Designing a minibinder against Arabidopsis RICE1

The target is RISC-interacting clearing 3'-5' exoribonuclease 1 (RICE1) from Arabidopsis thaliana: MASFDGQGFMMVDNSWVQTKAIDVESTTDISPYLSKILEDSVWNGNRSIVFDVYWDVKSVSTKSEWRLCSVKFSTKNFCLFLRLPNPFCDNLKDLYRFFASKFVTFVGVQIQEDLALLKENHGIVIRSSLEIGKLAAKARGTPIVEFLGTRELAHKILWYDMSRLDSIQSKWDEASSNDRLEAAAIEGWLIFNVYDQLQQ

The starting design is an 83-residue minibinder: SSSSSSSSAAARKEAKKLIYHGIYLILEEKVDEAVASFLKVKEETDFPELVEEAVEALEKYSEKDPKLKKLVKKLRKKLEKSQ

Predicted complex (target, then binder):
Amino acid sequence: MASFDGQGFMMVDNSWVQTKAIDVESTTDISPYLSKILEDSVWNGNRSIVFDVYWDVKSVSTKSEWRLCSVKFSTKNFCLFLRLPNPFCDNLKDLYRFFASKFVTFVGVQIQEDLALLKENHGIVIRSSLEIGKLAAKARGTPIVEFLGTRELAHKILWYDMSRLDSIQSKWDEASSNDRLEAAAIEGWLIFNVYDQLQQ
Amino acid sequence: SSSSSSSSAAARKEAKKLIYHGIYLILEEKVDEAVASFLKVKEETDFPELVEEAVEALEKYSEKDPKLKKLVKKLRKKLEKSQ
Repeated sequence: MASFDGQGFMMVDNSWVQTKAIDVESTTDISPYLSKILEDSVWNGNRSIVFDVYWDVKSVSTKSEWRLCSVKFSTKNFCLFLRLPNPFCDNLKDLYRFFASKFVTFVGVQIQEDLALLKENHGIVIRSSLEIGKLAAKARGTPIVEFLGTRELAHKILWYDMSRLDSIQSKWDEASSNDRLEAAAIEGWLIFNVYDQLQQ
Repeated sequence: SSSSSSSSAAARKEAKKLIYHGIYLILEEKVDEAVASFLKVKEETDFPELVEEAVEALEKYSEKDPKLKKLVKKLRKKLEKSQ
């Protein structure tokens, strides 16, 4: 069983998610961490990896200047958070290759804008991706479900009570970076389980 | 992670959460609460354009659903009245 080494994390439905945050510098080798995510996705995730991306937004009106500052990958047992250097360095070629993999599908919430910006601003092309809201909308016969976020999808698909989800979200409002990392891991875990439910 | 770069990324994510919640409230037929959620984005964040994007999506997908169309029309009207 994976253990939670050095990171605070809430046990959700008797599941533990090992969470790791890495400040990527020019000398950092990210390949072993990406391999761990890939391994977990193959053994426990039906070759799927939940992802999210975080943008440095200097000007809302000038999207060509938005810079990718962080990437999150979540699988059943693991959450990897990469804080990316500015400017990008050569070791990020492994991230580009990881996203271009034909062996896994990258699953996300409200990813259409992110996919366009990844390609346009950084040349990052995700070979196989899935907008989980589209899958949920089709399963429920309710087209507008496509536009819901993690919290609302967890409610609609997993039957999580909104008051419980509000309690989880209040942890996201805490100021510490550990609380934010924990919240990011919980979000990834929730979307992984939404996807798992929709595959049944 | 209160750095200016981290703040901007986090602030956009928080604004999007308010948008997603507003859409959910429309599906629950709680138009006044949805207006409040969207107005927080418009008035309290640096990303007011997200509100128009959300309302346009709701309008597009409500075209074949008369009940939803009525709710979205009420939403649009109340948002315009508040400005």

The binder's first helix runs from a charged and aromatic region of the target (Asp52, Tyr54, Trp66, Glu113) toward target Glu152, His155 and Lys156. Its first and third helices share a hydrophobic patch formed by target Ile144, Phe147 and Leu148. All structures and outcomes here come from a computer model's view of the interface, not from experiments.

1. Arg12Trp, Lys17Trp and Tyr20Met change the first helix. Arg12 forms a salt bridge with target Glu113, Lys17 rests on target Trp172, and Tyr20 covers target Gln110, Leu148 and Gly149. Predicted binding is about the same, so the starting design stays. Each new tryptophan meets a target tryptophan, perhaps offsetting the lost contacts with Glu113 and Gln110.

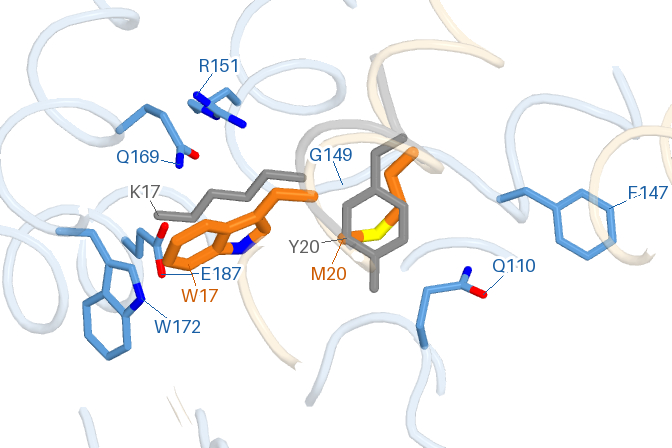
Tyr20Met and Lys17Trp near target Gln110, Gly149 and Trp172, with old side chains gray, new ones orange and target residues blue. These views use one predicted model apiece and draw its polar contacts as dashes; the description keeps to bonds found in a majority of the models.

2. Tyr20Asn replaces the same ring, while His21Gln changes a neighbor that grazes target Arg151 and Glu152. This variant is predicted to bind far worse. Binder Asn20 hydrogen-bonds to target Gln110 but misses Leu148, and binder Lys16 loses its salt bridge. Reduced packing may be responsible, though neither mutation is tested alone.

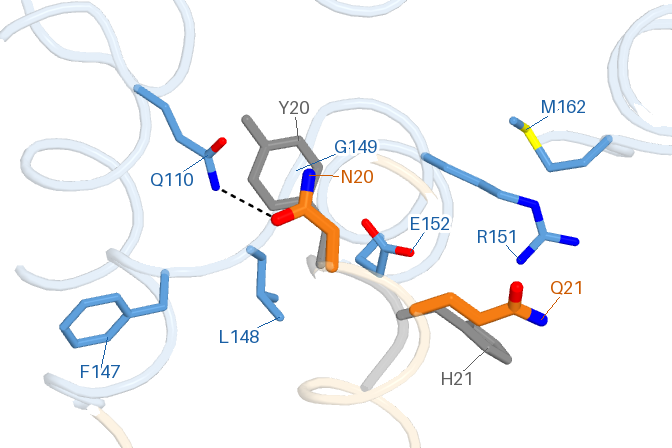
Tyr20Asn and His21Gln beside target Gln110, Leu148, Arg151 and Glu152.

3. Tyr61Asn, in the third helix, replaces a ring lying against target Ile144 and Phe147. Predicted binding is stronger, making this the best design so far. Asn61 sits against target Pro143 and Phe147, while binder Ile23 now reaches Phe147 and binder Tyr24 hydrogen-bonds to target His155. Removing the ring may let the helices settle more snugly around the patch.

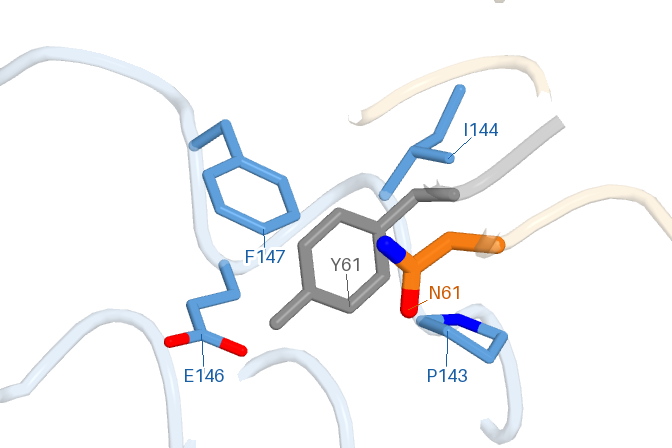
Tyr61Asn beside target Pro143, Ile144 and Phe147.

4. Tyr24Phe removes the hydroxyl bonded to target His155, from a ring that also touches target Glu152, Lys156 and Met162. The calculation shows little change, and tyrosine stays. Phenylalanine keeps the same packing, suggesting that the ring matters more than the hydrogen bond.

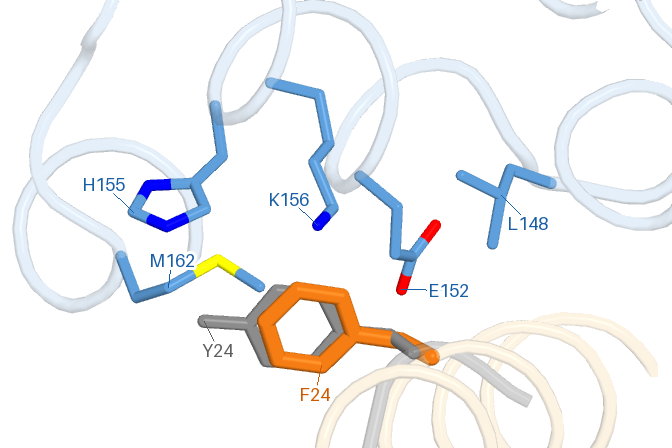
Tyr24Phe among target Glu152, His155, Lys156 and Met162.

5. Ser7Asn changes a loop residue with no steady partner, and Ala9Pro changes one near the start of the first helix that touches target Trp55. The pair is slightly favored by the calculation, and both are kept. Asn7 hydrogen-bonds with target Ser61, and Pro9 nestles among target Trp55, Asp56, Val57 and Trp66. Proline's rigid ring often suits a helix's first turn, but either mutation could supply the gain.

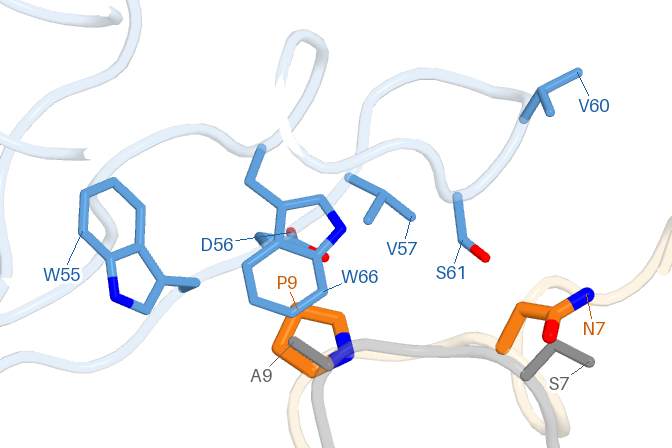
Ala9Pro and Ser7Asn near target Trp55, Val57, Ser61 and Trp66.

6. Glu14His removes a negative charge near target Asp173, and Asn61Glu adds one where asparagine touches target Pro143 and Phe147. By the model, this variant is far less likely to bind. His14 has no steady partner, Glu61 shifts to target Thr142 and Ile144, and binder Pro9 loses some packing. A charge against the hydrophobic patch is a plausible cost, although His14 may contribute.

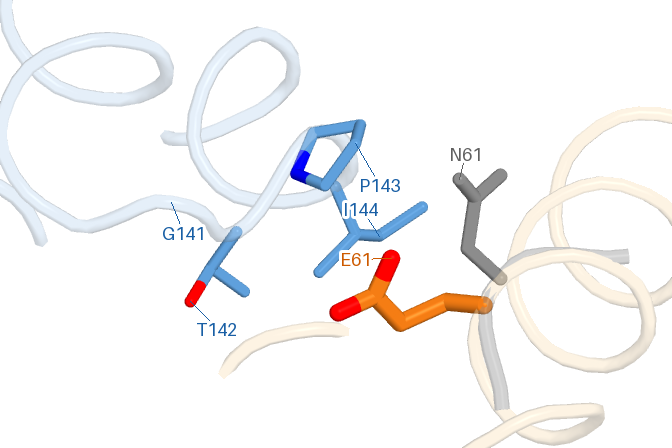
Asn61Glu near target Thr142, Pro143 and Ile144, with the old binder overlaid on the new pose.

7. Lys13Arg changes a residue that now only brushes target Tyr54, while Glu63Lys and Lys69Glu alter binder positions without steady target contacts. Predicted binding is slightly stronger, and all three join the best design so far. Arg13 lies against Tyr54 and forms salt bridges with target Asp52 and Glu187. Its broad charged group is the likeliest explanation, but the other two mutations, still without partners, could act indirectly.

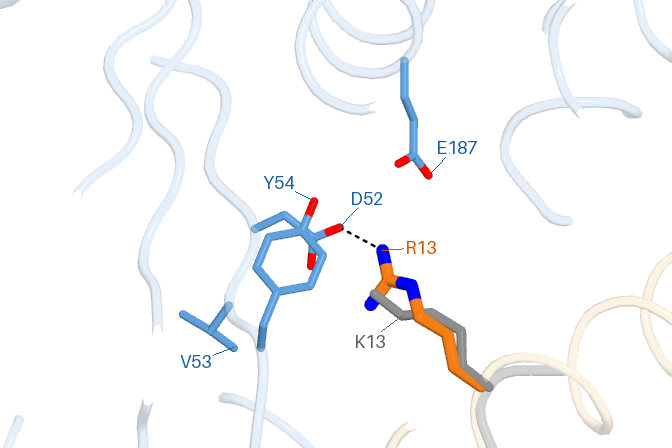
Lys13Arg beside target Asp52, Tyr54 and Glu187.

8. Arg12Lys alters the residue touching target Trp66 and Glu113, and Glu14Arg reverses the charge near target Asp173. The combination is computed to be slightly unfavorable. Lys12 keeps both partners and Arg14 pairs with Asp173, but binder His21 loses a hydrogen bond to target Arg151, and binder Tyr24 leaves target Met162. Those losses may outweigh the new salt bridge.

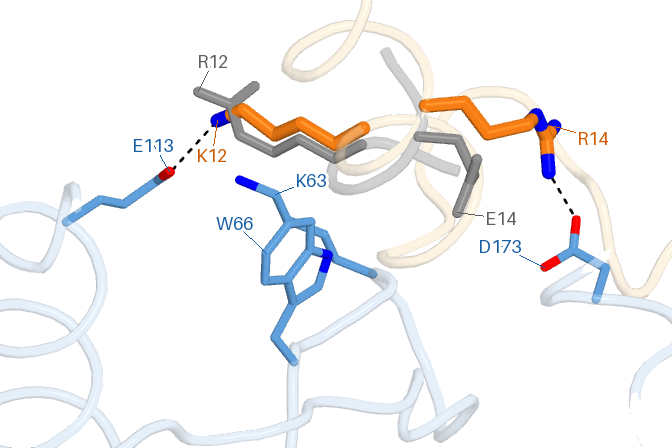
Arg12Lys and Glu14Arg near target Trp66, Glu113 and Asp173.

9. Arg12Tyr and Arg13Lys replace the arginines that pair with target Glu113 and with target Asp52 and Glu187, respectively. The variant is predicted to bind worse. Tyr12 offers Glu113 a hydrogen bond in place of a salt bridge, Lys13 reaches Asp52 but not Glu187, and binder Pro9 loses much of its packing. Poorer charge pairing probably contributes.

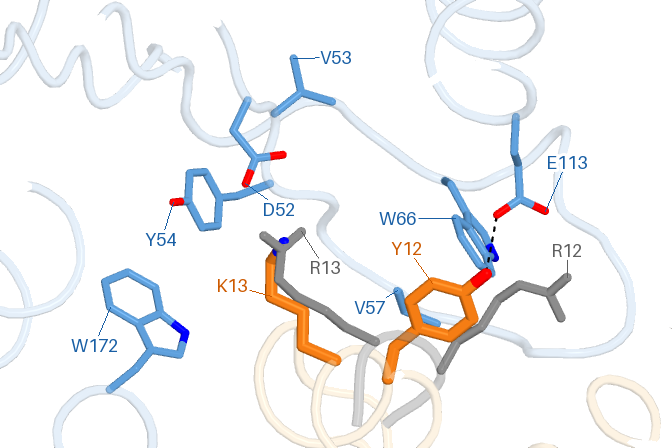
Arg13Lys and Arg12Tyr near target Asp52, Tyr54, Trp66 and Glu113.

10. Tyr24Phe returns on the updated design, again removing the hydroxyl bonded to target His155. Predicted binding is essentially unchanged, and the mutation is not kept. The ring holds its neighbors as before, so the hydroxyl appears dispensable.

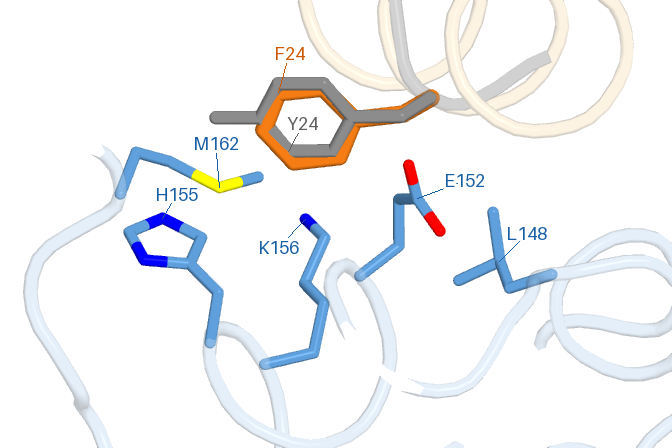
Tyr24Phe beside target Glu152, His155 and Met162.

11. Ile23Thr puts a smaller, more polar side chain where isoleucine meets target Phe147 and Leu148. The model rates the two about equally, and isoleucine stays. Threonine touches both residues, perhaps because its branched shape and methyl group preserve enough of the fit.

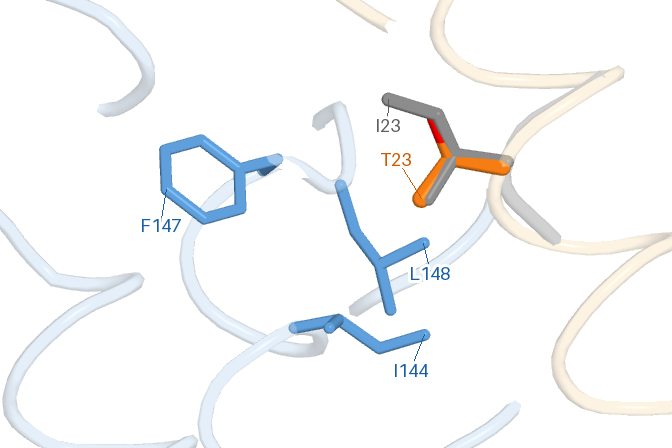
Ile23Thr beside target Ile144, Phe147 and Leu148.

12. Ser1Asn and Leu71Ala change residues with no steady target contact, and Tyr24Phe again alters the ring beside target His155. The result is computed to be roughly neutral, and none is kept. Asn1 only skims target Val60, Ala71 has no partner, and Phe24 preserves the ring's packing, which may be why so little changes.

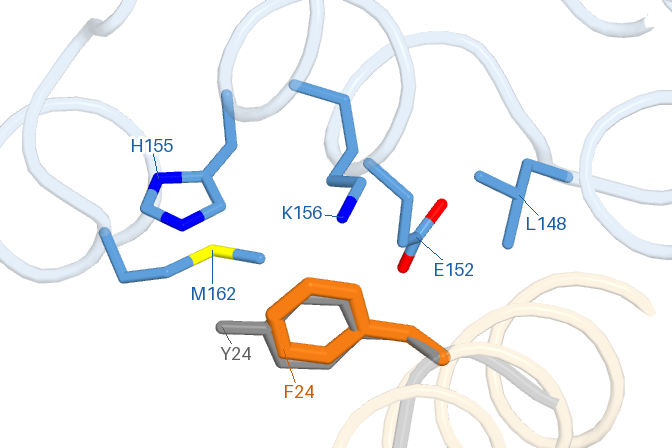
Tyr24Phe with target Leu148, His155 and Lys156.

13. Asn7Ser and Pro9Ala restore the original residues by target Ser61 and Trp55, while Tyr20Arg replaces the ring over target Gln110, Leu148 and Gly149. Predicted binding is weaker. Ser7 has no steady partner, Ala9 touches only target Val57, and Arg20 hydrogen-bonds to Gln110 but misses Leu148. Thinner packing at either site could explain the decline.

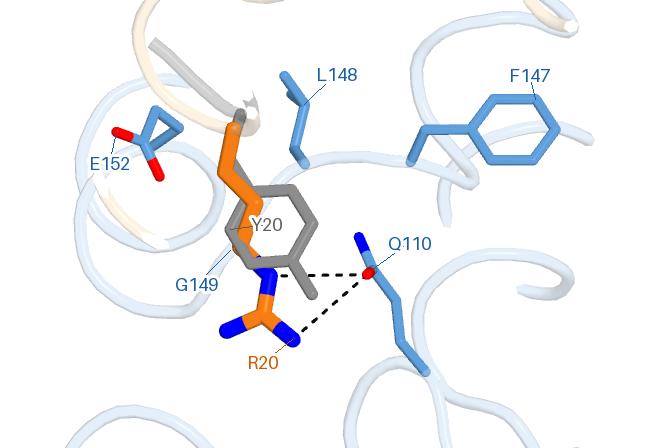
Tyr20Arg near target Gln110, Leu148 and Gly149.

14. Tyr20Leu, on its own, swaps that ring for a branched hydrophobic side chain. It is disfavored by the calculation. Leucine still touches target Gln110, Leu148 and Gly149, though binder Ile23 loses contact with Leu148. Hydrophobicity alone seems insufficient, and a flat ring may fit better over the glycine.

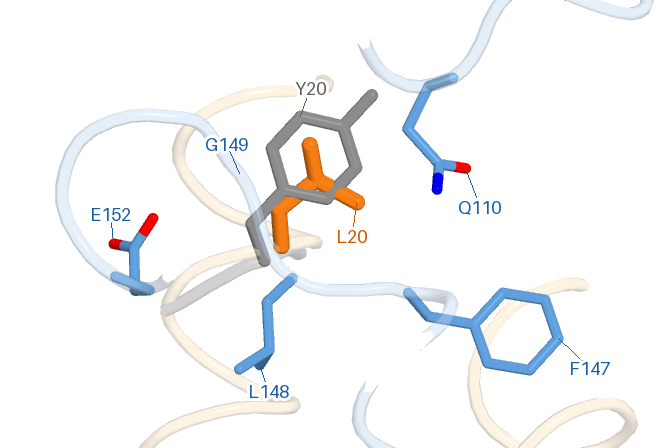
Tyr20Leu near target Gln110, Leu148 and Gly149.

15. Lys16Ile replaces a salt-bridge partner of target Glu113, and Asn61Ile changes the residue against target Pro143 and Phe147. This variant is less likely to bind, by the model. Ile16 makes no steady contact, Ile61 trades Pro143 for target Ile144, and binder Pro9 loses packing. The missing salt bridge may matter, but its effect cannot be separated from the change at binder position 61.

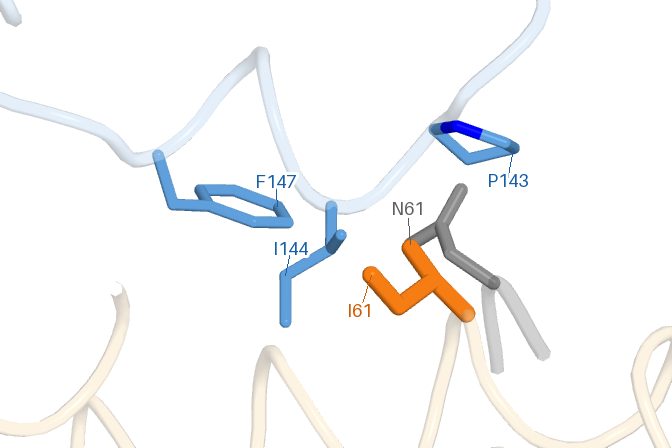
Asn61Ile beside target Pro143, Ile144 and Phe147.

16. Lys17Arg enlarges a residue that now only grazes target Glu152, Trp172 and Asp173. It is predicted to bind worse. Arg17 gains a hydrogen bond to target Gln169 and a salt bridge with Asp173, so its own contacts do not explain the result. Binder Pro9 parts from target Trp55, Asp56 and Trp66, which hints at a costly shift of the helix.

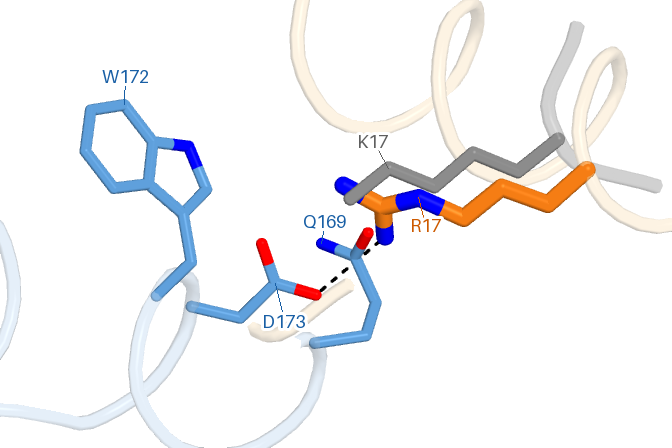
Lys17Arg near target Gln169, Trp172 and Asp173.

17. Arg13His, Tyr20Ser and Ile23Gly shorten three side chains. Arg13 pairs with target Asp52 and Glu187, while Tyr20 and Ile23 together cover target Phe147 through Gly149. Predicted binding is far weaker. The model cannot place the binder reliably, so the new contacts are unknown. Lost charge pairing, lost packing and a helix loosened by glycine could all contribute.

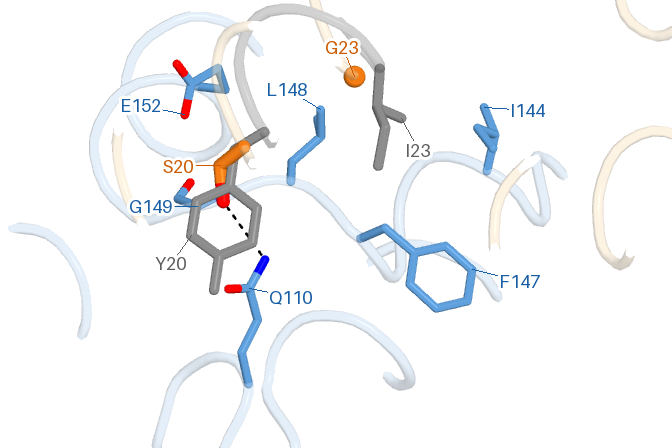
Tyr20Ser and Ile23Gly with target Gln110, Phe147, Leu148 and Gly149.

The best design overall is variant 7, which carries Ser7Asn, Ala9Pro, Lys13Arg, Tyr61Asn, Glu63Lys and Lys69Glu. Its interface is modelled with confidence, and it is predicted to bind far better than the start.

Its sequence is: SSSSSSNSPAARREAKKLIYHGIYLILEEKVDEAVASFLKVKEETDFPELVEEAVEALEKNSKKDPKLEKLVKKLRKKLEKSQ

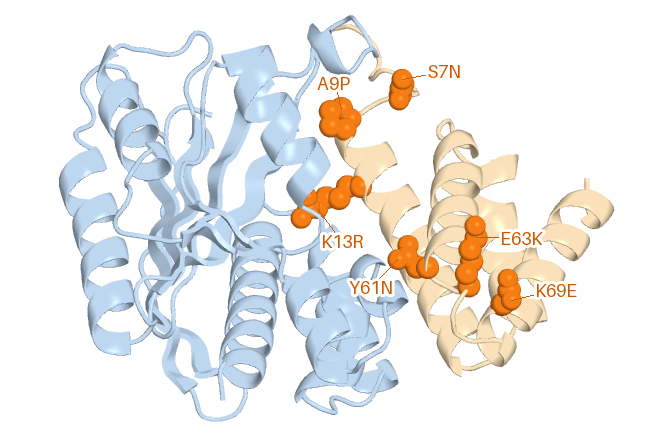
The final complex, with the target pale blue, the binder pale orange and side chains that differ from the start as orange spheres.

Against this target, the predictions favor a helix with positive charges followed by broad packing surfaces. Binder Arg12 and Lys16 pair with target Glu113, and binder Arg13 spans target Asp52 and Glu187. Further along, tyrosine is preferred to leucine at binder position 20, either tyrosine or phenylalanine serves at 24, and either isoleucine or threonine at 23. Binder Leu27, Ala57, Leu58 and Leu68 cover the hydrophobic patch, with asparagine favored over tyrosine at position 61 on its edge. Binder Asn7 and Pro9 together add a slight predicted benefit.

The calculations disfavor variants with small polar or charged residues at binder position 20, or glutamate or isoleucine at 61, although these all appear alongside other mutations. They also caution against adding salt bridges for their own sake: both variants that pair a new arginine with target Asp173 lose contacts elsewhere, and predicted binding falls, slightly in one case and plainly in the other.